The starting design was a 76-residue minibinder, modelled with two helices lying against a largely helical site on an Hpt domain-containing protein from Acidobacteriota.

Target sequence, possibly one domain of the protein: MDVRMNTPPVDPEVLEMLETLQEPGEPDILVELLTLFLRDTPERLRELTVEPLPVPTAARVAHTVKGSAGNIGASRLQQLAGDLEHACRPDRQDEARAALPTLVAALSAEYARVAQHLQLVIVARGGGAASSTH

Starting design: SRLARIVRTILSLMRQIREAFLALMRARAEGDPEAAPGAKEDIEHLLDQLEVWLRLFRAARRPRRRRRRRDDDDDA

Predicted complex (target, then binder):
Amino acid sequence: MDVRMNTPPVDPEVLEMLETLQEPGEPDILVELLTLFLRDTPERLRELTVEPLPVPTAARVAHTVKGSAGNIGASRLQQLAGDLEHACRPDRQDEARAALPTLVAALSAEYARVAQHLQLVIVARGGGAASSTH
Amino acid sequence: SRLARIVRTILSLMRQIREAFLALMRARAEGDPEAAPGAKEDIEHLLDQLEVWLRLFRAARRPRRRRRRRDDDDDA
């Protein structure tokens, strides 16, 4: 089914590490982090749909998404955001213009893959299935 | 290490907050109140994230070597 998902969209070691820090009786801290990521990142990516897309806007969005993706271990998303940011350097304006559509499409596709995965993680933790008796 | 990742994340969030604040101040200084229409919301989102990561930082410093002090009069 998911050949494109051989490499997980989010580093499971990062998610596992965050799980070990959960304090008993407190709201699920991993769900809180992932919910914030899923709330904020689409707003940033929507800025890339402006026509024409200014290179400074693409650079700023790329920088922000690179940070957000890195914080939660979304390594491929982080890498693609870094590639977009690098392509937007001031000494590369003509090259950046040529590469922007491809890099934006790749970034958006990887976000969709990350988001789908994170929603499953949230459901598995917040859906109550694990608490229904075993 | 897990602590190193948490510290790196906190520093990254602080850098992003500073950048967002500077953008807001620049827009206001240029007399363009519409130049940063979502900047306050962006700062609030980053602060929400930072708060959770600070709780993670405190949890990662979990006091395994923390013992019962105050000891004694405990059990009142």

From the binder's first helix, Arg2, Arg5 and Thr9 reached target Val14, Met17, Gly70 and Asn71. From its second, Val52, Trp53, Leu56 and Ala59 covered a hydrophobic patch formed by target Leu18, Leu21, Ile29 and Leu33. Binder Asp42, Asp48 and Arg55 made salt bridges to target Arg44, Arg39 and Glu32, respectively. All structures and outcomes here are a model's predictions, plausible but untested by experiment.

## Candidate 1: E19D

E19D, in the first helix, was predicted to be neutral. Binder Glu19 had no steady partner, whereas the shorter aspartate hydrogen-bonded to target His63. That gain may have been offset elsewhere, as binder Asp42 came near the like-charged target Glu47. The change was not kept.

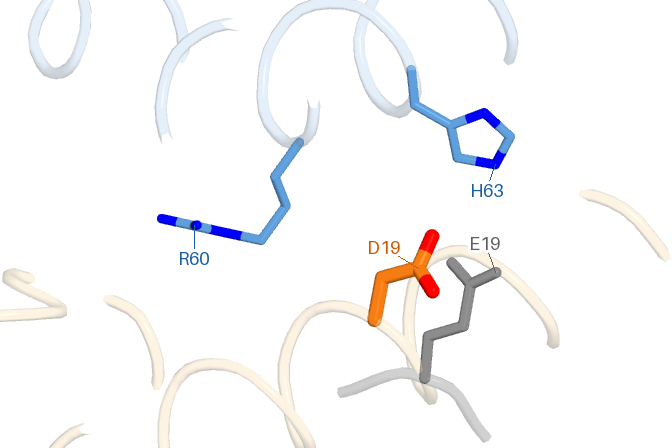
E19D beside target Arg60 and His63, with the old side chain gray, the new one orange and target residues blue. In every panel, a dashed line is a polar contact in that particular model; a bond that most other predictions lack is treated as absent in the text.

## Candidate 2: H45Q

H45Q left the modelled interaction about as strong as before. In the second helix, histidine had rested against target Arg39 and hydrogen-bonded to Asp40. Glutamine rested against Asp40 and bonded to target Glu43 and Arg44, apparently an even exchange of polar contacts. His45 stayed.

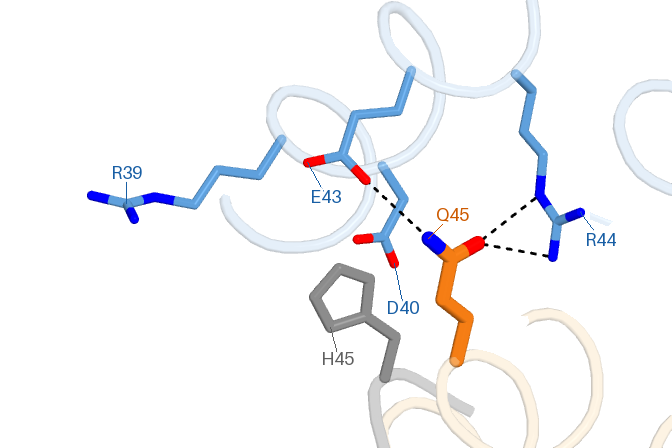
H45Q with target Arg39, Asp40, Glu43 and Arg44.

## Candidate 3: R55H

R55H was predicted to weaken binding. Arg55, in the binder's second helix, had lain against target Ile29 and paired with Glu32. With histidine, the binder could not be placed reliably, perhaps because this shorter, mostly uncharged side chain cannot replace the salt bridge. Arg55 was retained.

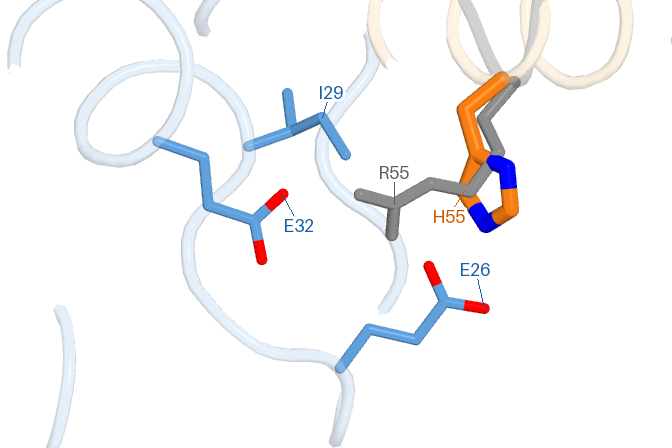
R55H near target Glu26, Ile29 and Glu32.

## Candidate 4: L56K

L56K was predicted to be strongly deleterious and was dropped. The second-helix leucine had nestled among target Leu18, Leu21 and Ile29, and the lysine variant yielded no trustworthy bound arrangement. Burying a charge among these hydrophobic side chains was probably too costly.

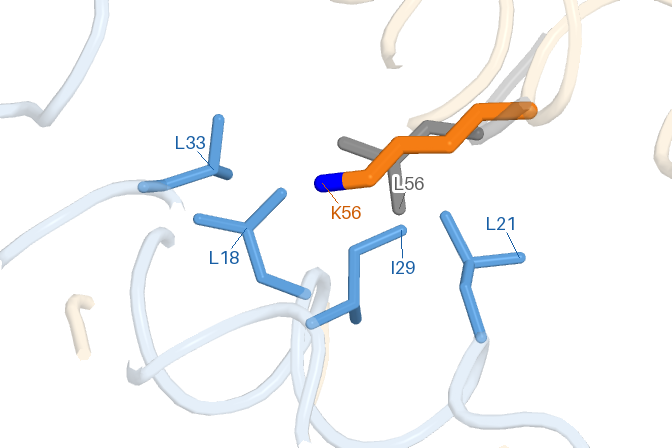
L56K laid onto the earlier design's pose, with target Leu18, Leu21, Ile29 and Leu33.

## Candidate 5: R2N

R2N, at the start of the first helix, was predicted to be harmless. Asparagine touched target Met17 just as arginine had, suggesting that this contact needed no positive charge. The working design remained the starting sequence.

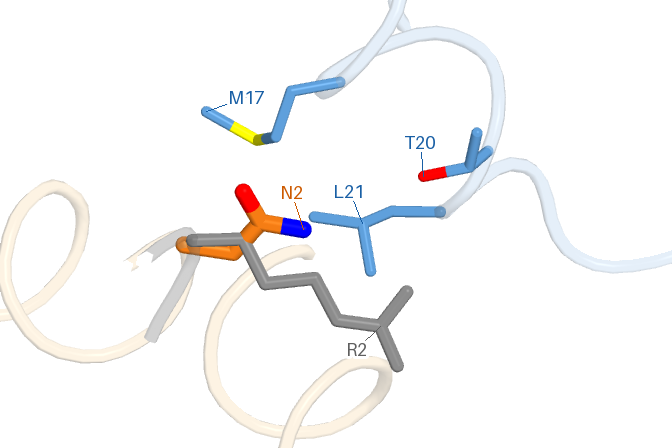
R2N beside target Met17, Thr20 and Leu21.

## Candidate 6: R2Y

R2Y was expected neither to help nor to hurt. Tyrosine also met target Met17 but found no further partner, while binder Trp53 lost contact with target Leu18. Position 2 appeared tolerant of quite different side chains, and Arg2 stayed.

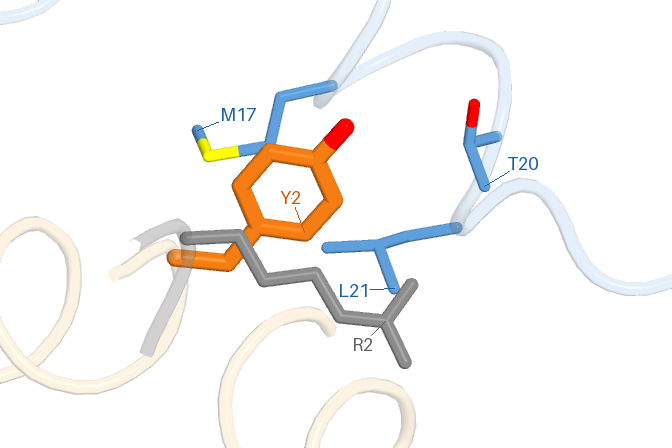
R2Y beside target Met17, Thr20 and Leu21.

## Candidate 7: R5Y

With R5Y, the modelled interaction got much stronger. The first-helix arginine had touched target Val14 and hydrogen-bonded to the backbone of Gly70. Tyrosine preserved both contacts, adding packing against target Met17 and a bond to the Asn71 backbone. A ring tipped with a hydroxyl plausibly suits this spot, where hydrophobic side chains adjoin accessible backbone. Elsewhere, binder Glu41 and His45 gained polar contacts with target Arg44. This candidate became the working design.

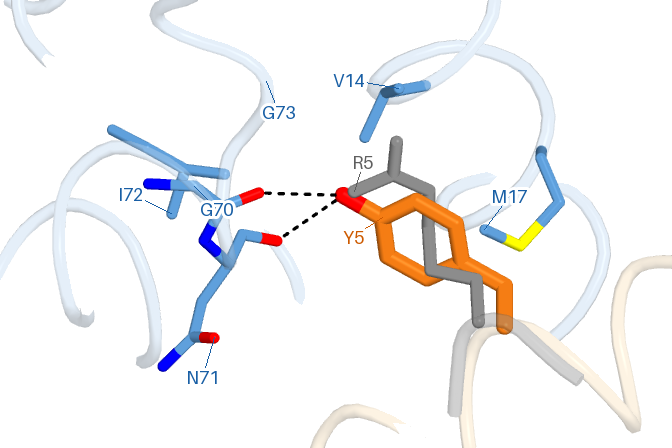
R5Y among target Val14, Met17, Gly70, Asn71, Ile72 and Gly73.

## Candidate 8: Q16T

Q16T was predicted to be beneficial. Gln16, in the binder's first helix, had only grazed target His63, Thr64 and Gly67, whereas threonine settled against His63 and Thr64. Binder Ala39 also reached target Arg60, and binder Asp42 hydrogen-bonded to Thr64, although binder Leu56 lost target Leu18. The compact side chain may have let the helices seat more closely here. The change was carried forward with R5Y.

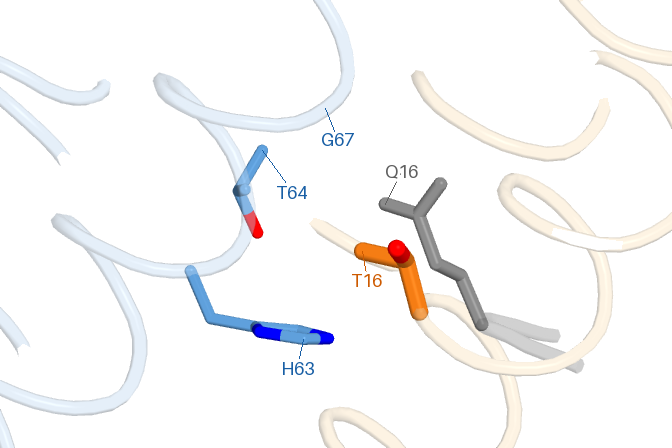
Q16T facing target His63, Thr64 and Gly67.

## Candidate 9: L56F

L56F was expected to hurt. Leucine in the working design touched target Leu21 and Ile29, and phenylalanine additionally reached Leu18, Leu30 and Leu33. However, binder Tyr5 lost its packing against target Asn71, and binder Thr16 came away from target His63 and Thr64. The bulkier ring may have gained local contact by displacing the first helix. Leu56 was retained.

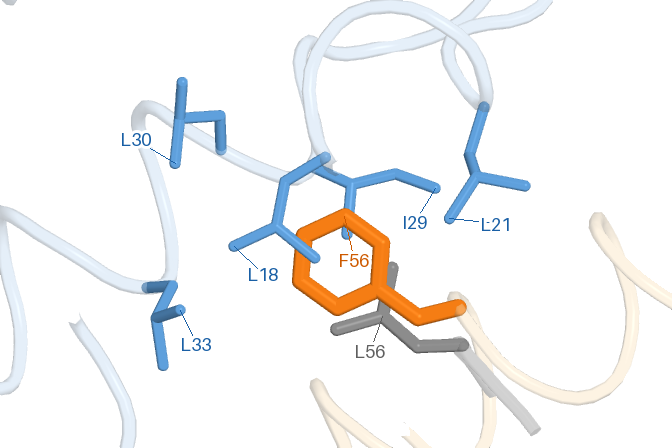
L56F among target Leu18, Leu21, Ile29, Leu30 and Leu33.

## Candidate 10: P63R

The predicted effect of P63R was neutral. Proline, in the loop after the second helix, had made no lasting contact. Arginine bonded to the target backbone at Thr20 and Gln22, touched Leu21 and formed a salt bridge with Glu23. Binder Arg2 and Tyr5 each lost some packing, which may have cancelled these gains. The change was set aside.

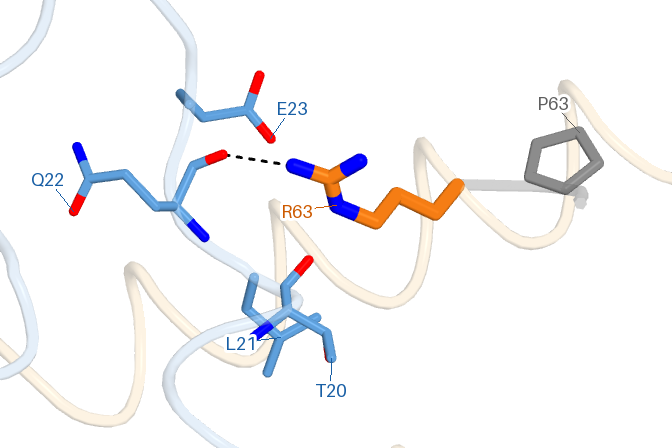
P63R with target Thr20, Leu21, Gln22 and Glu23.

## Candidate 11: D48E

D48E made little difference to predicted binding. Glutamate kept the second helix's contact with target Leu36 but lost the aspartate's salt bridge to target Arg39, suggesting that this pairing contributed little. Asp48 stayed.

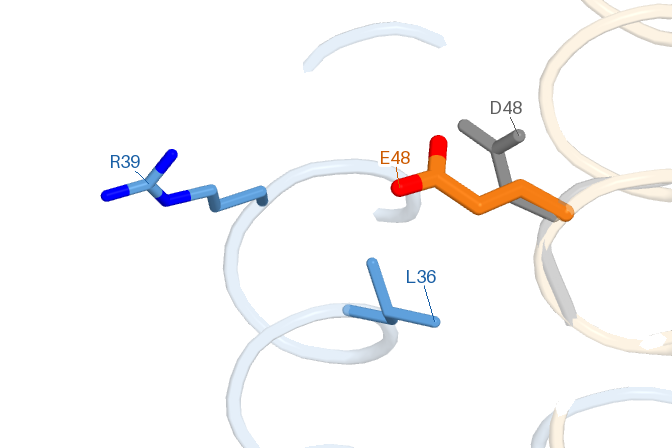
D48E beside target Leu36 and Arg39.

## Candidate 12: A39I

A39I, early in the second helix, was predicted to be harmless. Alanine and isoleucine both leaned on target Arg60, and the extra bulk found nothing more to touch. The working design was unchanged.

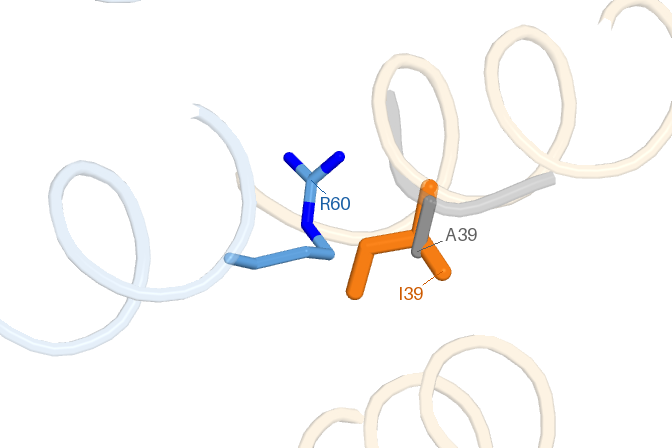
A39I next to target Arg60.

## Candidate 13: V52N

V52N was predicted to weaken binding sharply and was discarded. The second-helix valine had fitted against target Ile29, Glu32 and Leu33; with asparagine, no dependable placement emerged. Although similar in size, the amide would probably give up bonds to water without adequate replacements on this mostly hydrophobic surface.

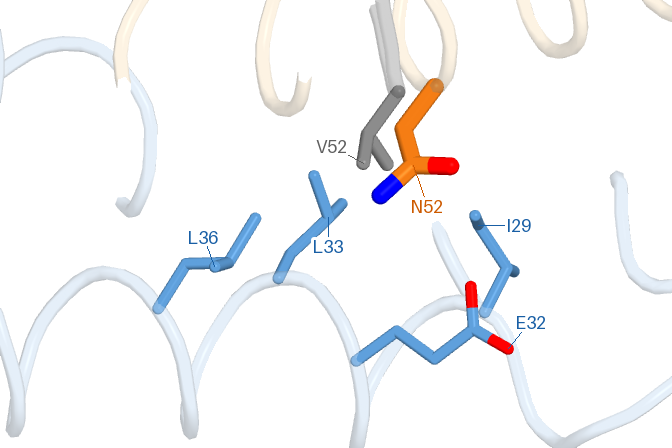
V52N with target Ile29, Glu32, Leu33 and Leu36.

## Candidate 14: Y5E

The modelled interaction got far weaker with Y5E. Tyrosine had covered target Val14, Met17 and Asn71 and bonded to the backbone of Gly70 and Asn71. Glutamate held none of these contacts, probably because a carboxylate offers neither a broad nonpolar face nor a hydrogen-bond donor. Tyr5 remained.

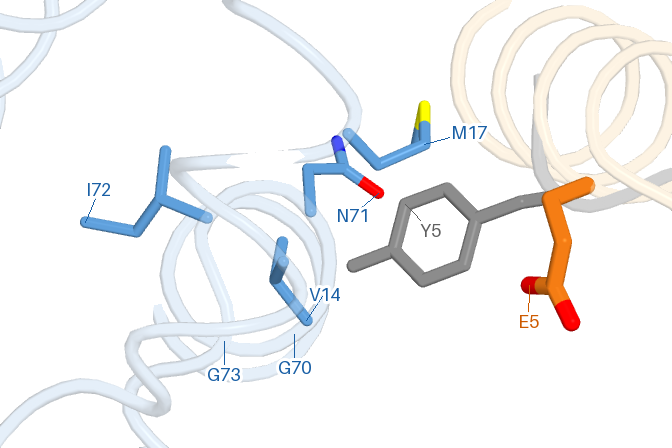
Y5E near target Val14, Met17, Gly70, Asn71, Ile72 and Gly73.

## Candidate 15: A39R

A39R was predicted to be harmful. Like alanine, arginine touched target Arg60, but it brought positive charges together, and binder Thr16 lost its packing against target His63 and Thr64. Since isoleucine had been tolerated, repulsion seemed a likelier cause than size alone. Ala39 was kept.

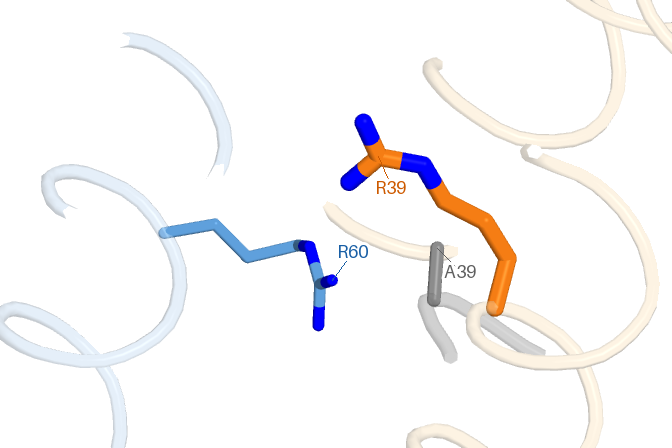
A39R next to target Arg60.

## Candidate 16: G38P

G38P was expected to hurt badly and was not adopted. Glycine had only brushed target Arg44, Glu47 and Arg60. Proline pressed against Arg60, but binder Ala39 lost that partner, binder Thr16 left target Thr64, and binder Glu41 lost its salt bridge to target Arg44. The rigid ring may have distorted the beginning of the second helix.

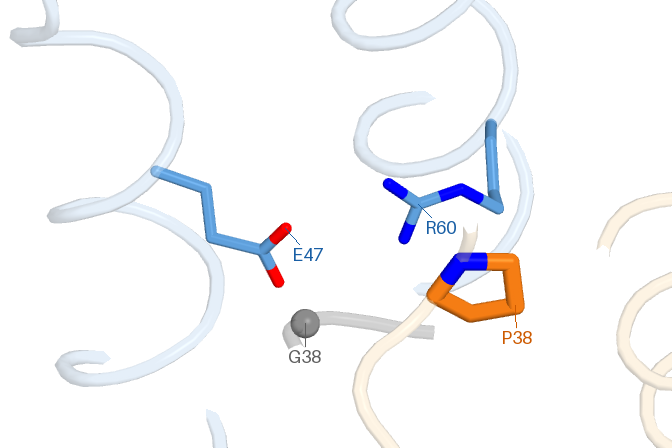
G38P near target Glu47 and Arg60.

## The final design

The best design overall carried R5Y and Q16T. It had a confidently modelled interface and was predicted to bind much more strongly than the start.

Final sequence: SRLAYIVRTILSLMRTIREAFLALMRARAEGDPEAAPGAKEDIEHLLDQLEVWLRLFRAARRPRRRRRRRDDDDDA

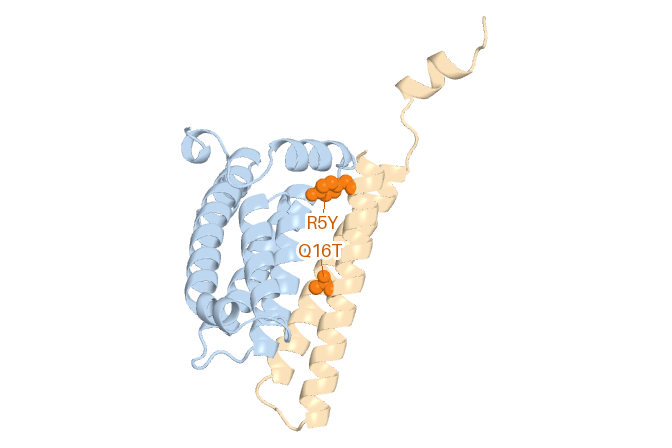
The final complex, with the target pale blue, the binder pale orange and the changed side chains, Tyr5 and Thr16, as orange spheres.

On the binder's first helix, the predictions favor tyrosine at position 5, able to pack against target Val14 and Met17 while bonding to nearby backbone, and a compact threonine at position 16 against target His63 and Thr64. On the second, they favor moderately sized hydrophobic residues, Val52 and Leu56, over the patch around target Ile29, with binder Arg55 pairing with target Glu32 at its edge. Binder Trp53 also covers that patch, though it was never varied.

The changes tried at binder positions 2, 19, 45, 48 and 63 mattered little, even when they added polar contacts. The predictions argue against a polar or charged side chain at 52 or 56, a bulky ring at 56, histidine at 55, an acid at 5, proline at 38, and a positive charge at 39 facing target Arg60.